User: A phenylalanine beside a cysteine, at the end of a helix, marks this site on a heme-binding protein from Chloroflexota.

The target sequence is: MATLTLAEAETILAAAKAKVFEMGAKMSVSVVDPRGDLIGMFRTDGAPWRTPAISRAKAVSSACFGRPSGELTDNAMSPVFRGMMAMEGGHMIPGQGALPVYRDGELVGAVGGSGGTAQQDEDSAQAGIDAVGLKTSA

The starting nanobody is: EVQLVESGGGLVQPGGSLTLSCAASGFTFSDSLMAWYRQAPGKKRELVAGVGPQGRKSYMDSVKGRFTISRDNAKNSVYLQMNSLRAEDTAVYYCAASDLRVRGKDYWGQGTLVTVSS

Predicted starting complex, target first:
């Protein structure tokens, strides 16, 4: 069963943190495995108190659906989709900021940010994934 | 044309088991969120269980440990294994789908009746 290793998650987080500082943002970034279980995260000093939970919840969305969490925004109005989100109790959030991670076409995890603009959140995830040489699509 | 066709409902005694099946066609099943809802007489329809395209399963609290949702992408089918059935599980059970490729579009089956009675 392929999944991101701790070493890969640490590299992702280091690169994402560098990107967050470059952008001047105060954010949290989370890395999860394909099941949505947390591997690692960081919260910058001054990041709003909800950003750790939100960064993780966006990453879980990307892992669950295998696609950028921003692509789920249009589906958020579907009653069936909303029912599933409600059943997850706030542990899965649609909305831009997270990207899935693929190795050789296989989903191995996801990365999500929170605290910047929606694009800054996603850019920090992208920077982390680039640093390990993996893809954001199958 | 999208179709969701439920089967497997019936009369069962308390403590018994049933397996519900839902055969799907007319949309990209492998990219969809699949769910089972139920509606008891005089009550609002409620979400019982859901399964995402990557296999993540979710359950309402009252059925956790007793019901299991599963999907078979090769057969475009979703199942609900219901064990340790109780009278309060009596309802019409509906298969539902959200096609993640089509904005805001849900599909619903016609329902299959489950009656749990002595």
């Amino acid at each position: 069963m392929a999944t991101l290793t701790l070493a890969e998650a640490e590299t992702i987080l280091a690169a994402a943190k560098a990107k967050v500082f470059e952008m001047g943002a105060k954010m949290s970034v989370s890395v999860v495995d394909p099941r949505g279980d947390l591997i690692g995260m960081f919260r910058t000093d001054g990041a709003p108190w909800r950003t750790p939970a939100i960064s993780r919840a966006k990453a879980v969305s990307s892992a669950c659906f295998g696609r950028p969490s921003g692509e789920l925004t249009d589906n958020a109005m579907s009653p069936v989709f909303r029912g599933m989100m409600a059943m997850e109790g706030g542990h899965m959030i649609p909305g831009q900021g997270a990207l899935p991670v693929y190795r050789d076409g296989e989903l191995v995890g996801a990365v999500g940010g929170s605290g910047g603009t929606a694009q800054q959140d996603e850019d920090s995830a992208q920077a982390g994934i680039d640093a390990v040489g993996l893809k954001t699509s199958a | 044309e999208v179709q969701l066709v439920e089967s497997g409902g019936g009369l069962v005694q308390p403590g018994g088991s049933l397996t519900l099946s839902c055969a799907a066609s007319g949309f990209t099943f492998s990219d969809s969120l699949m769910a089972w809802y139920r509606q008891a007489p005089g009550k609002k329809r409620e979400l019982v269980a859901g399964v995402g395209p990557q296999g993540r399963k979710s359950y309402m609290d009252s059925v956790k440990g007793r019901f299991t949702i599963s999907r078979d992408n090769a057969k475009n089918s979703v199942y609900l294994q219901m064990n340790s059935l109780r009278a309060e599980d009596t309802a019409v059970y509906y298969c539902a789908a959200s096609d993640l490729r089509v904005r805001g579009k849900d599909y619903w089956g016609q329902g299959t009746l489950v009656t749990v009675s002595s």

How do they meet?

Advisor: The binder's CDR2 lies against target Cys64, Phe65 and Glu88, while CDR3 runs along target Asp74, Asn75 and Ser78. CDR1 and the framework cover a hydrophobic patch formed by target Val80, Phe81, Met84 and Met87. Every structure and binding outcome here is a computed prediction, with no measurement behind it.

User: The first round is S58Y, in CDR2. Binder Ser58 touches target Met84 and Met87 and hydrogen-bonds to Glu88. Is the target predicted to be bound less tightly?

Advisor: Yes, less tightly. The variant has no reliable modelled placement, so its contacts are unknown. Tyrosine may be too long to fit where serine's hydroxyl meets the glutamate. The starting design remains the parent, the best so far, on which the next mutation is made.

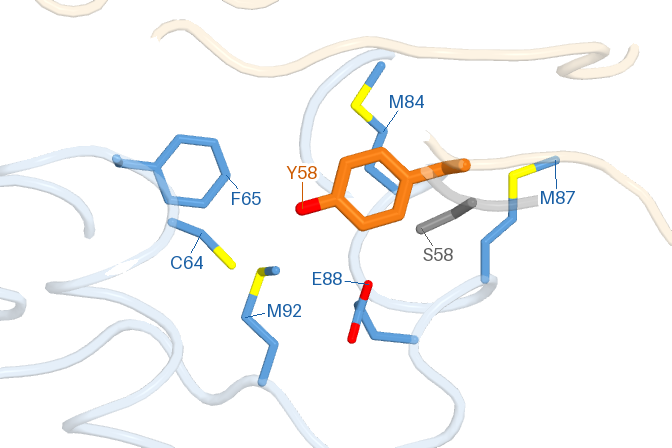
S58Y near target Met84, Met87 and Glu88, with the old side chain gray, the new one orange and target residues blue. Here and below, any dashes link polar atoms that lie close in one sampled model; only those that persist from model to model count as bonds in the text.

User: Binder Arg103, in CDR3, rests against target Asp74. Does R103P sacrifice predicted binding strength?

Advisor: No, predicted strength improves, and the mutation is kept. Pro103 touches both Asp74 and Asn75 of the target. Binder Leu100 gains a backbone hydrogen bond to that asparagine, though binder Ser58 leaves target Met84. Proline probably stiffens the loop in a shape that suits this surface.

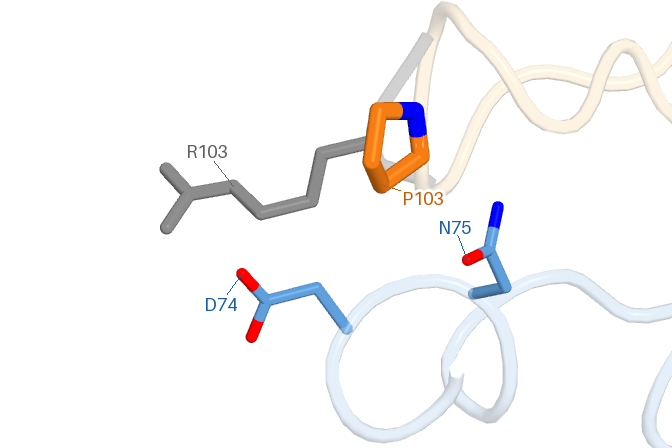
R103P beside target Asp74 and Asn75.

User: Binder Pro53, in CDR2, sits against target Phe65. Does P53S bring about stronger computed binding than the parent's?

Advisor: Yes, much stronger binding is predicted, making this the new parent. Ser53 forms a backbone-to-backbone hydrogen bond with target Cys64 and also bonds to Phe65's backbone. Binder Leu33 reaches target Phe65, binder Arg56 trades target Met92 for Val60, and binder Leu100 loses its packing against target Asn75. Serine offers a backbone NH and a small hydroxyl, both absent from proline, which likely let it engage the target's main chain.

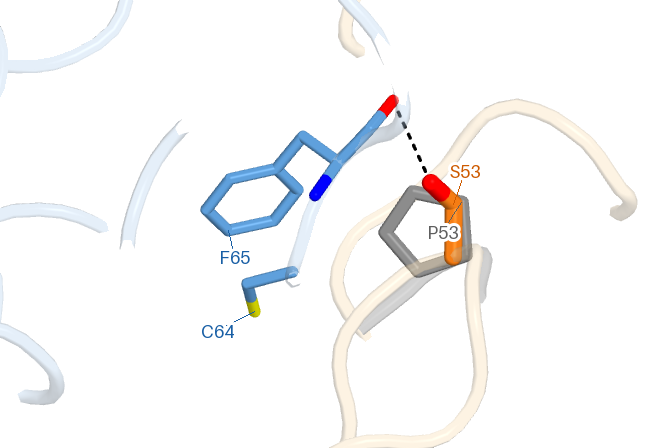
P53S beside target Cys64 and Phe65.

User: In CDR3, binder Leu100 contacts target Phe65 and Phe81, and its backbone bonds to Asn75. How's predicted binding affected by L100E?

Advisor: Very negatively, so leucine stays. No dependable complex emerges. A plausible reason is that glutamate would have to shed water beside the aromatic rings, where a nonpolar side chain sits comfortably.

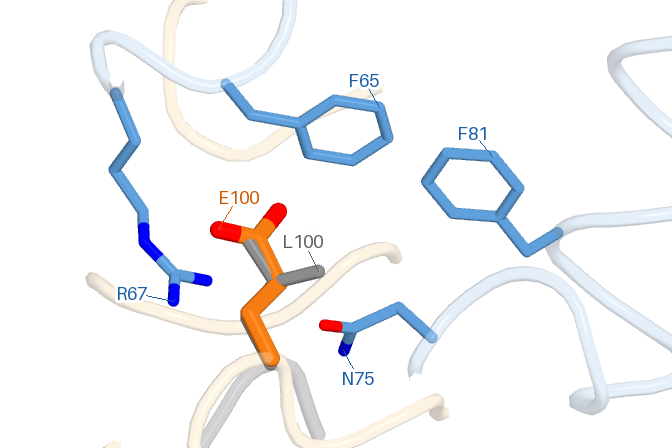
L100E among target Phe65, Arg67, Asn75 and Phe81.

User: Binder Gly52, in CDR2, only grazes target Cys64, Phe65 and Met84. How would you describe the impact of G52A on modelled binding?

Advisor: Positive, most likely, and the parent now carries it. Ala52 nestles against target Cys64 and Phe65, its methyl probably filling a small gap. Binder Ser53 exchanges its earlier hydrogen bonds for a side-chain bond to the backbone of target Cys64. Binder Gln54 gains contact with target Ala63, and binder Leu100 again leans on target Asn75.

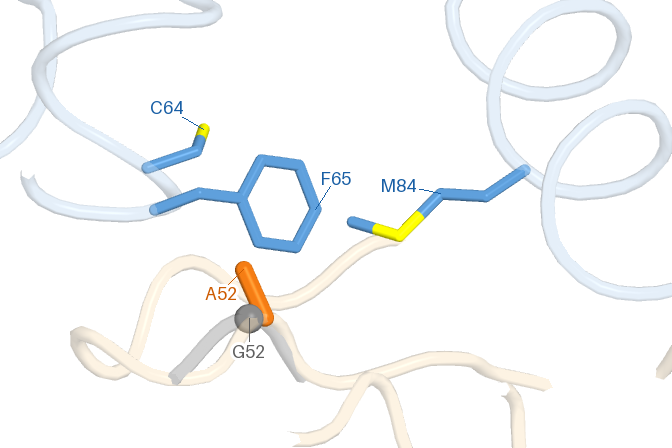
G52A near target Cys64, Phe65 and Met84.

User: Binder Ser98, in CDR3, hydrogen-bonds to target Ser78 and touches Val80. Assess whether S98V is likely to gain or lose predicted affinity.

Advisor: Likely neither; predicted affinity holds, and the parent is unchanged. Val98 touches both target residues without the hydrogen bond. Binder Ala96 also meets target Val80, and binder Arg56 presses against target Glu88. The added packing may offset the lost bond.

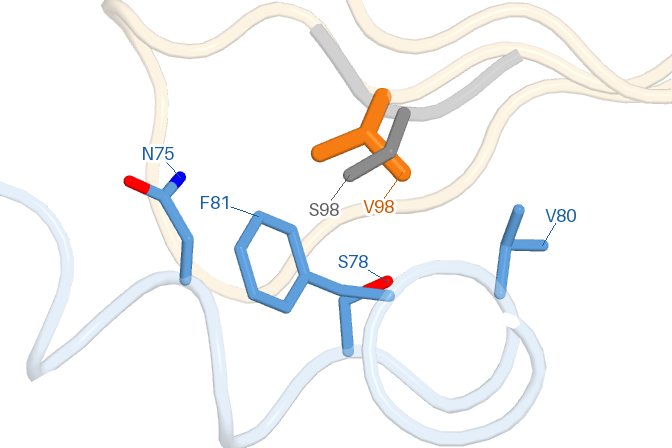
S98V among target Asn75, Ser78, Val80 and Phe81.

User: Binder Gly104, in CDR3, skims target Asp74, Asn75 and Ser78. Should we expect the target to be bound less tightly after G104H?

Advisor: No, about equally tightly in the prediction, so glycine stays. His104 reaches target Met77, while binder Leu100 loses its packing against target Asn75. There seems to be room for a ring here, but little to gain from it.

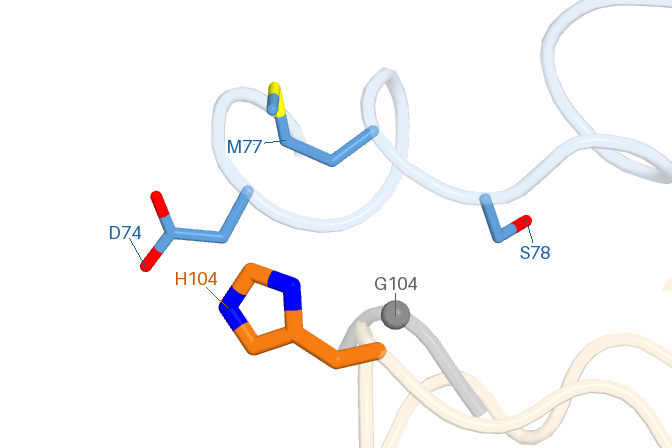
G104H near target Asp74, Met77 and Ser78.

User: Binder Ser53 hydrogen-bonds to the backbone of target Cys64. Does S53W sacrifice computed binding strength?

Advisor: Yes, a great deal of predicted strength is sacrificed, and the parent stands. Trp53 merely brushes target Phe65 and Tyr102. Neighbouring binder Gln54 loses its packing against target Ala63 and Cys64 and its backbone bond to the latter, although binder Tyr37 gains a bond to target Pro79's backbone. The bulky indole probably pushes CDR2 away.

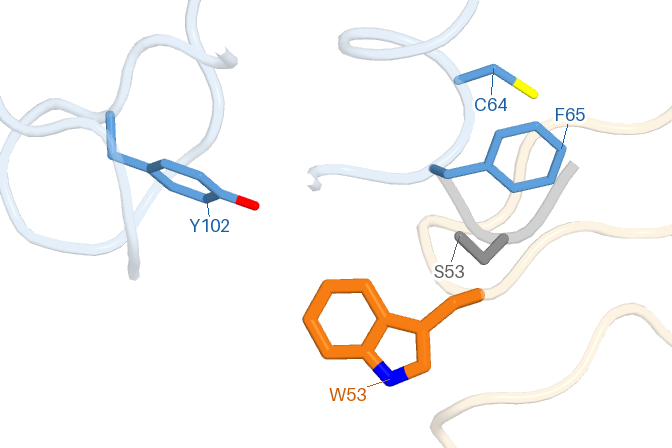
S53W near target Cys64, Phe65 and Tyr102.

User: S53Y replaces the same serine, whose hydroxyl bonds to target Cys64. Does it bring about stronger predicted binding than the parent's?

Advisor: No, predicted binding weakens sharply, and the mutation is dropped. The variant cannot be placed with confidence. Tyrosine has a hydroxyl too, but its ring presumably holds it too far out to stand in for serine's.

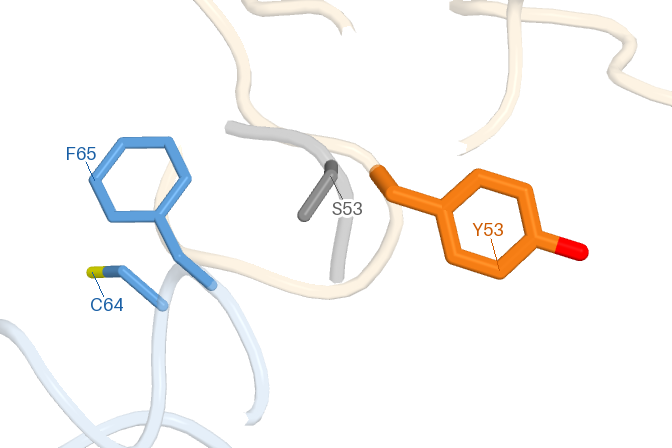
S53Y laid onto the parent's pose, beside target Cys64 and Phe65.

User: Binder Leu33, in CDR1, lies among target Phe65, Val80, Phe81 and Met84. How's modelled binding affected by L33E?

Advisor: Negatively, by a wide margin, so the parent keeps leucine. There is no trustworthy arrangement to read contacts from. This position faces the middle of the hydrophobic patch, where a carboxylate would probably be buried with no compensating charge.

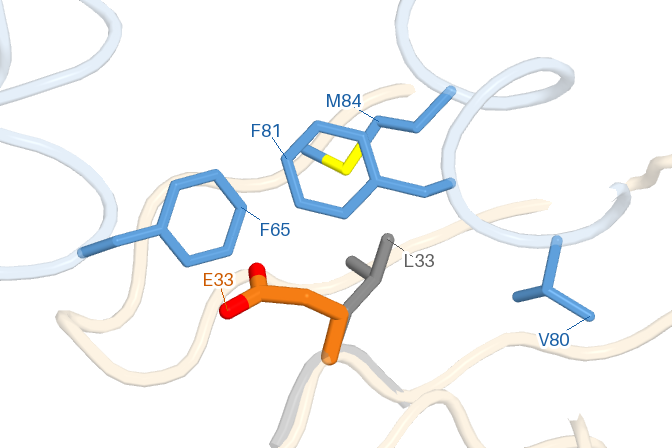
L33E laid onto the parent's pose, among target Phe65, Val80, Phe81 and Met84.

User: Binder Asp106, in CDR3, touches target Ser78 and Val80, hydrogen-bonding to the serine and to the valine's backbone. How would you describe the expected impact of D106G on binding?

Advisor: Strongly negative, most likely, and it is not kept. Gly106 makes no lasting contact with the target, and binder Ser98 and Trp108 both come off target Val80. A new bond from binder Tyr37 to target Pro79's backbone does not make up for this. The aspartate appears to pin this end of CDR3 so that nearby residues can pack.

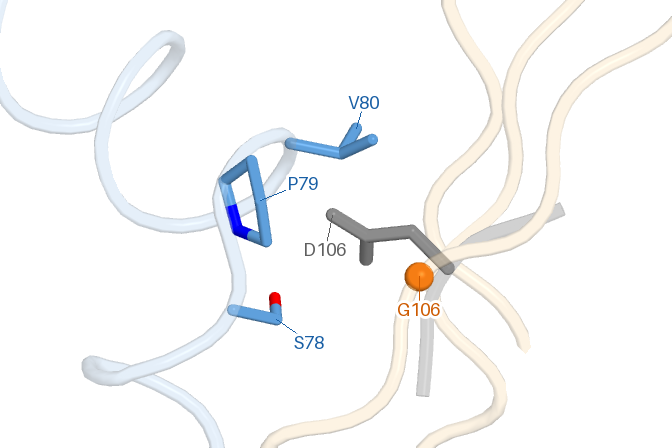
D106G beside target Ser78, Pro79 and Val80.

User: Binder Asp99, also in CDR3, hardly reaches target Asn75. Is the D99G variant likely to gain or lose computed affinity?

Advisor: It is predicted to lose affinity, so aspartate stays. Gly99 is just as marginal to the interface, and binder Arg56 adds packing against target Glu88. The contacts don't explain the loss; perhaps glycine makes the loop too flexible.

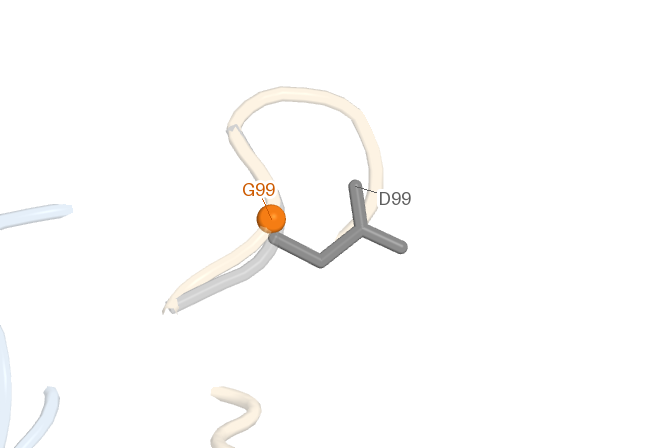
D99G, with no target residue near enough to draw.

User: This round is S53I, at the binder serine that bonds to target Cys64's backbone. Is the target expected to be bound less tightly?

Advisor: Yes, far less tightly in the prediction, and the parent is retained. Ile53 rests on target Phe65 but cannot make serine's side-chain bond. Binder Gln54 loses target Ala63 and its backbone bond with Cys64, and binder Leu33 loses target Val80. The branched side chain probably keeps the loop from seating closely.

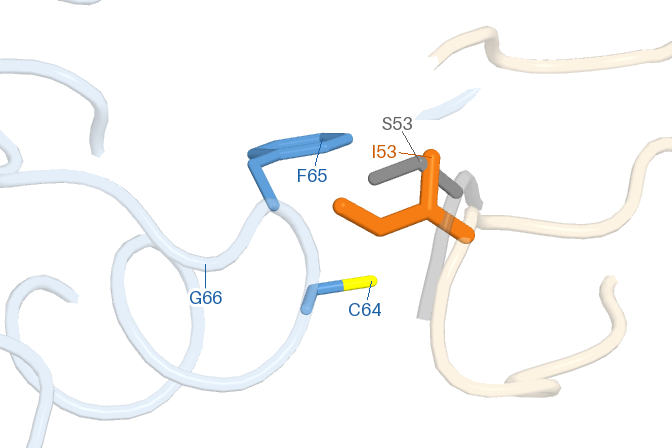
S53I beside target Cys64, Phe65 and Gly66.

User: D106I replaces the binder aspartate that hydrogen-bonds to target Ser78 and the Val80 backbone. Does it sacrifice modelled binding strength?

Advisor: Yes, modelled strength falls steeply, so it is set aside. Ile106 still touches target Val80, but the hydrogen bonds are gone. Binder Trp108 leaves that valine and binder Gln54 leaves target Ala63, while binder Leu100 picks up target Leu72. Together with the glycine result, this suggests that the position needs hydrogen-bond acceptors more than bulk.

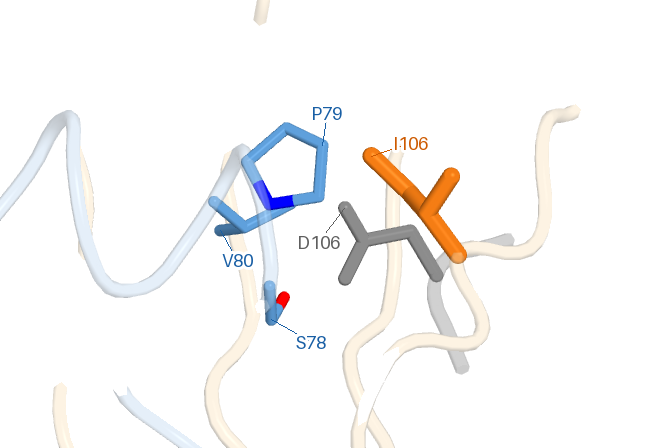
D106I beside target Ser78, Pro79 and Val80.

User: S98A removes the hydroxyl from binder Ser98, which bonds to target Ser78 and contacts Val80. Does it bring about stronger predicted binding than the parent's?

Advisor: No; predicted binding roughly matches the parent's, and serine stays. Ala98 keeps the contact with target Val80, and no other residue's contacts shift. Since both alanine and valine are tolerated, this hydrogen bond probably contributes little.

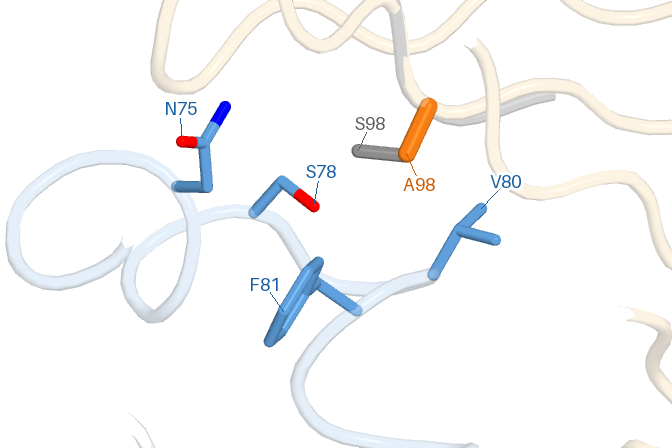
S98A among target Asn75, Ser78, Val80 and Phe81.

User: Binder Lys105, in CDR3, makes only glancing contact with target Ser78. How's computed binding affected by K105H?

Advisor: It isn't, really, so the parent carries on. His105 is similarly distant from that serine, and binder Arg56 gains packing against target Glu88. The side chain likely faces mostly solvent, where either polar residue will do.

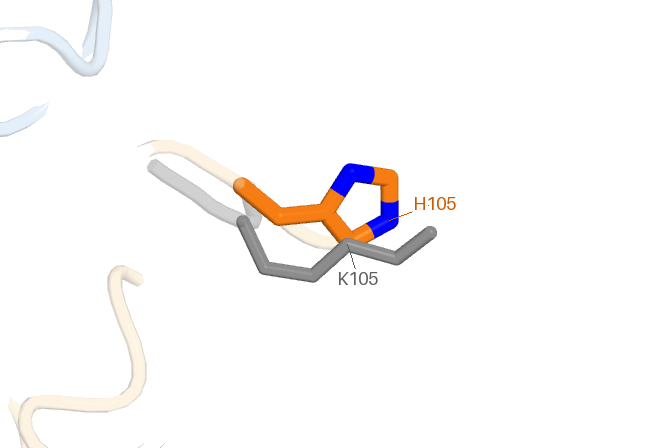
K105H, with no target residue within drawing range.

User: S53R puts arginine in place of the binder serine bonded to target Cys64's backbone. How would you describe its predicted impact on binding?

Advisor: Severely negative, most likely, so serine remains. The prediction settles on no convincing binding mode. Arginine can donate hydrogen bonds, but like tryptophan, tyrosine and isoleucine it is probably too large for so close an approach to the target's backbone.

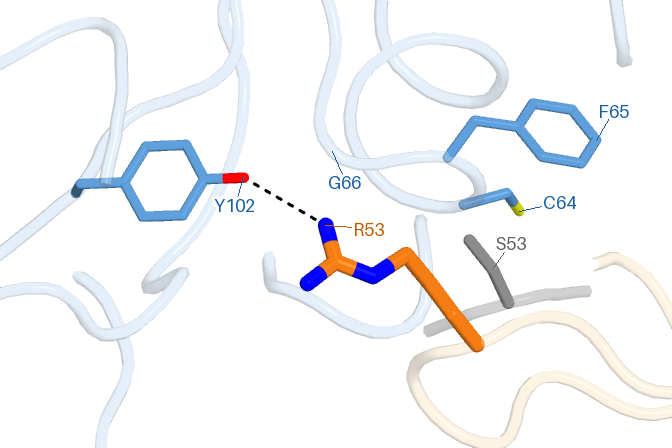
S53R near target Cys64, Phe65, Gly66 and Tyr102.

User: Which design comes out best overall?

Advisor: The one combining R103P, P53S and G52A, which is predicted to bind far better than the starting nanobody and has a confidently modelled interface.

Its sequence is: EVQLVESGGGLVQPGGSLTLSCAASGFTFSDSLMAWYRQAPGKKRELVAGVASQGRKSYMDSVKGRFTISRDNAKNSVYLQMNSLRAEDTAVYYCAASDLRVPGKDYWGQGTLVTVSS

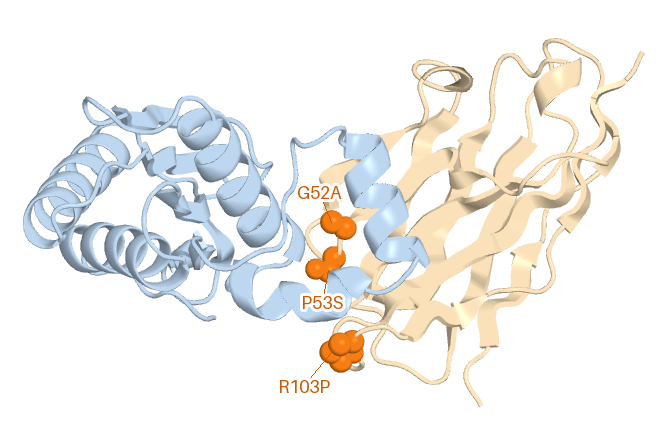
The whole final complex, target pale blue and binder pale orange, with the side chains from G52A, P53S and R103P as orange spheres.

User: What does this target want from a binder?

Advisor: The predictions favor small CDR2 residues against target Cys64 and Phe65: alanine at binder position 52 for packing, and serine at 53 for hydrogen bonding to the backbone. Nearby, binder Ser58 hydrogen-bonds to target Glu88 and is preferred over tyrosine.

They favor nonpolar side chains, here binder Leu33 and Leu100, on the hydrophobic surface around target Phe65 and Phe81. In CDR3, they also favor Pro103 against target Asp74 and Asn75, and Asp106 to accept hydrogen bonds from target Ser78 and the Val80 backbone.

Other modelled contacts are untested by mutation. These include binder Gln54 along target Cys64, framework Tyr37 and Trp108 on target Val80, and salt bridges from binder Asp31 to target Arg67 and from binder Arg56 to target Glu88.

Binder positions 98, 104 and 105 tolerate the replacements tried, with no predicted gain. The predictions argue against bulk at 53 or 58, glutamate at 33 or 100, glycine at 99, and giving up the hydrogen bonds at 106.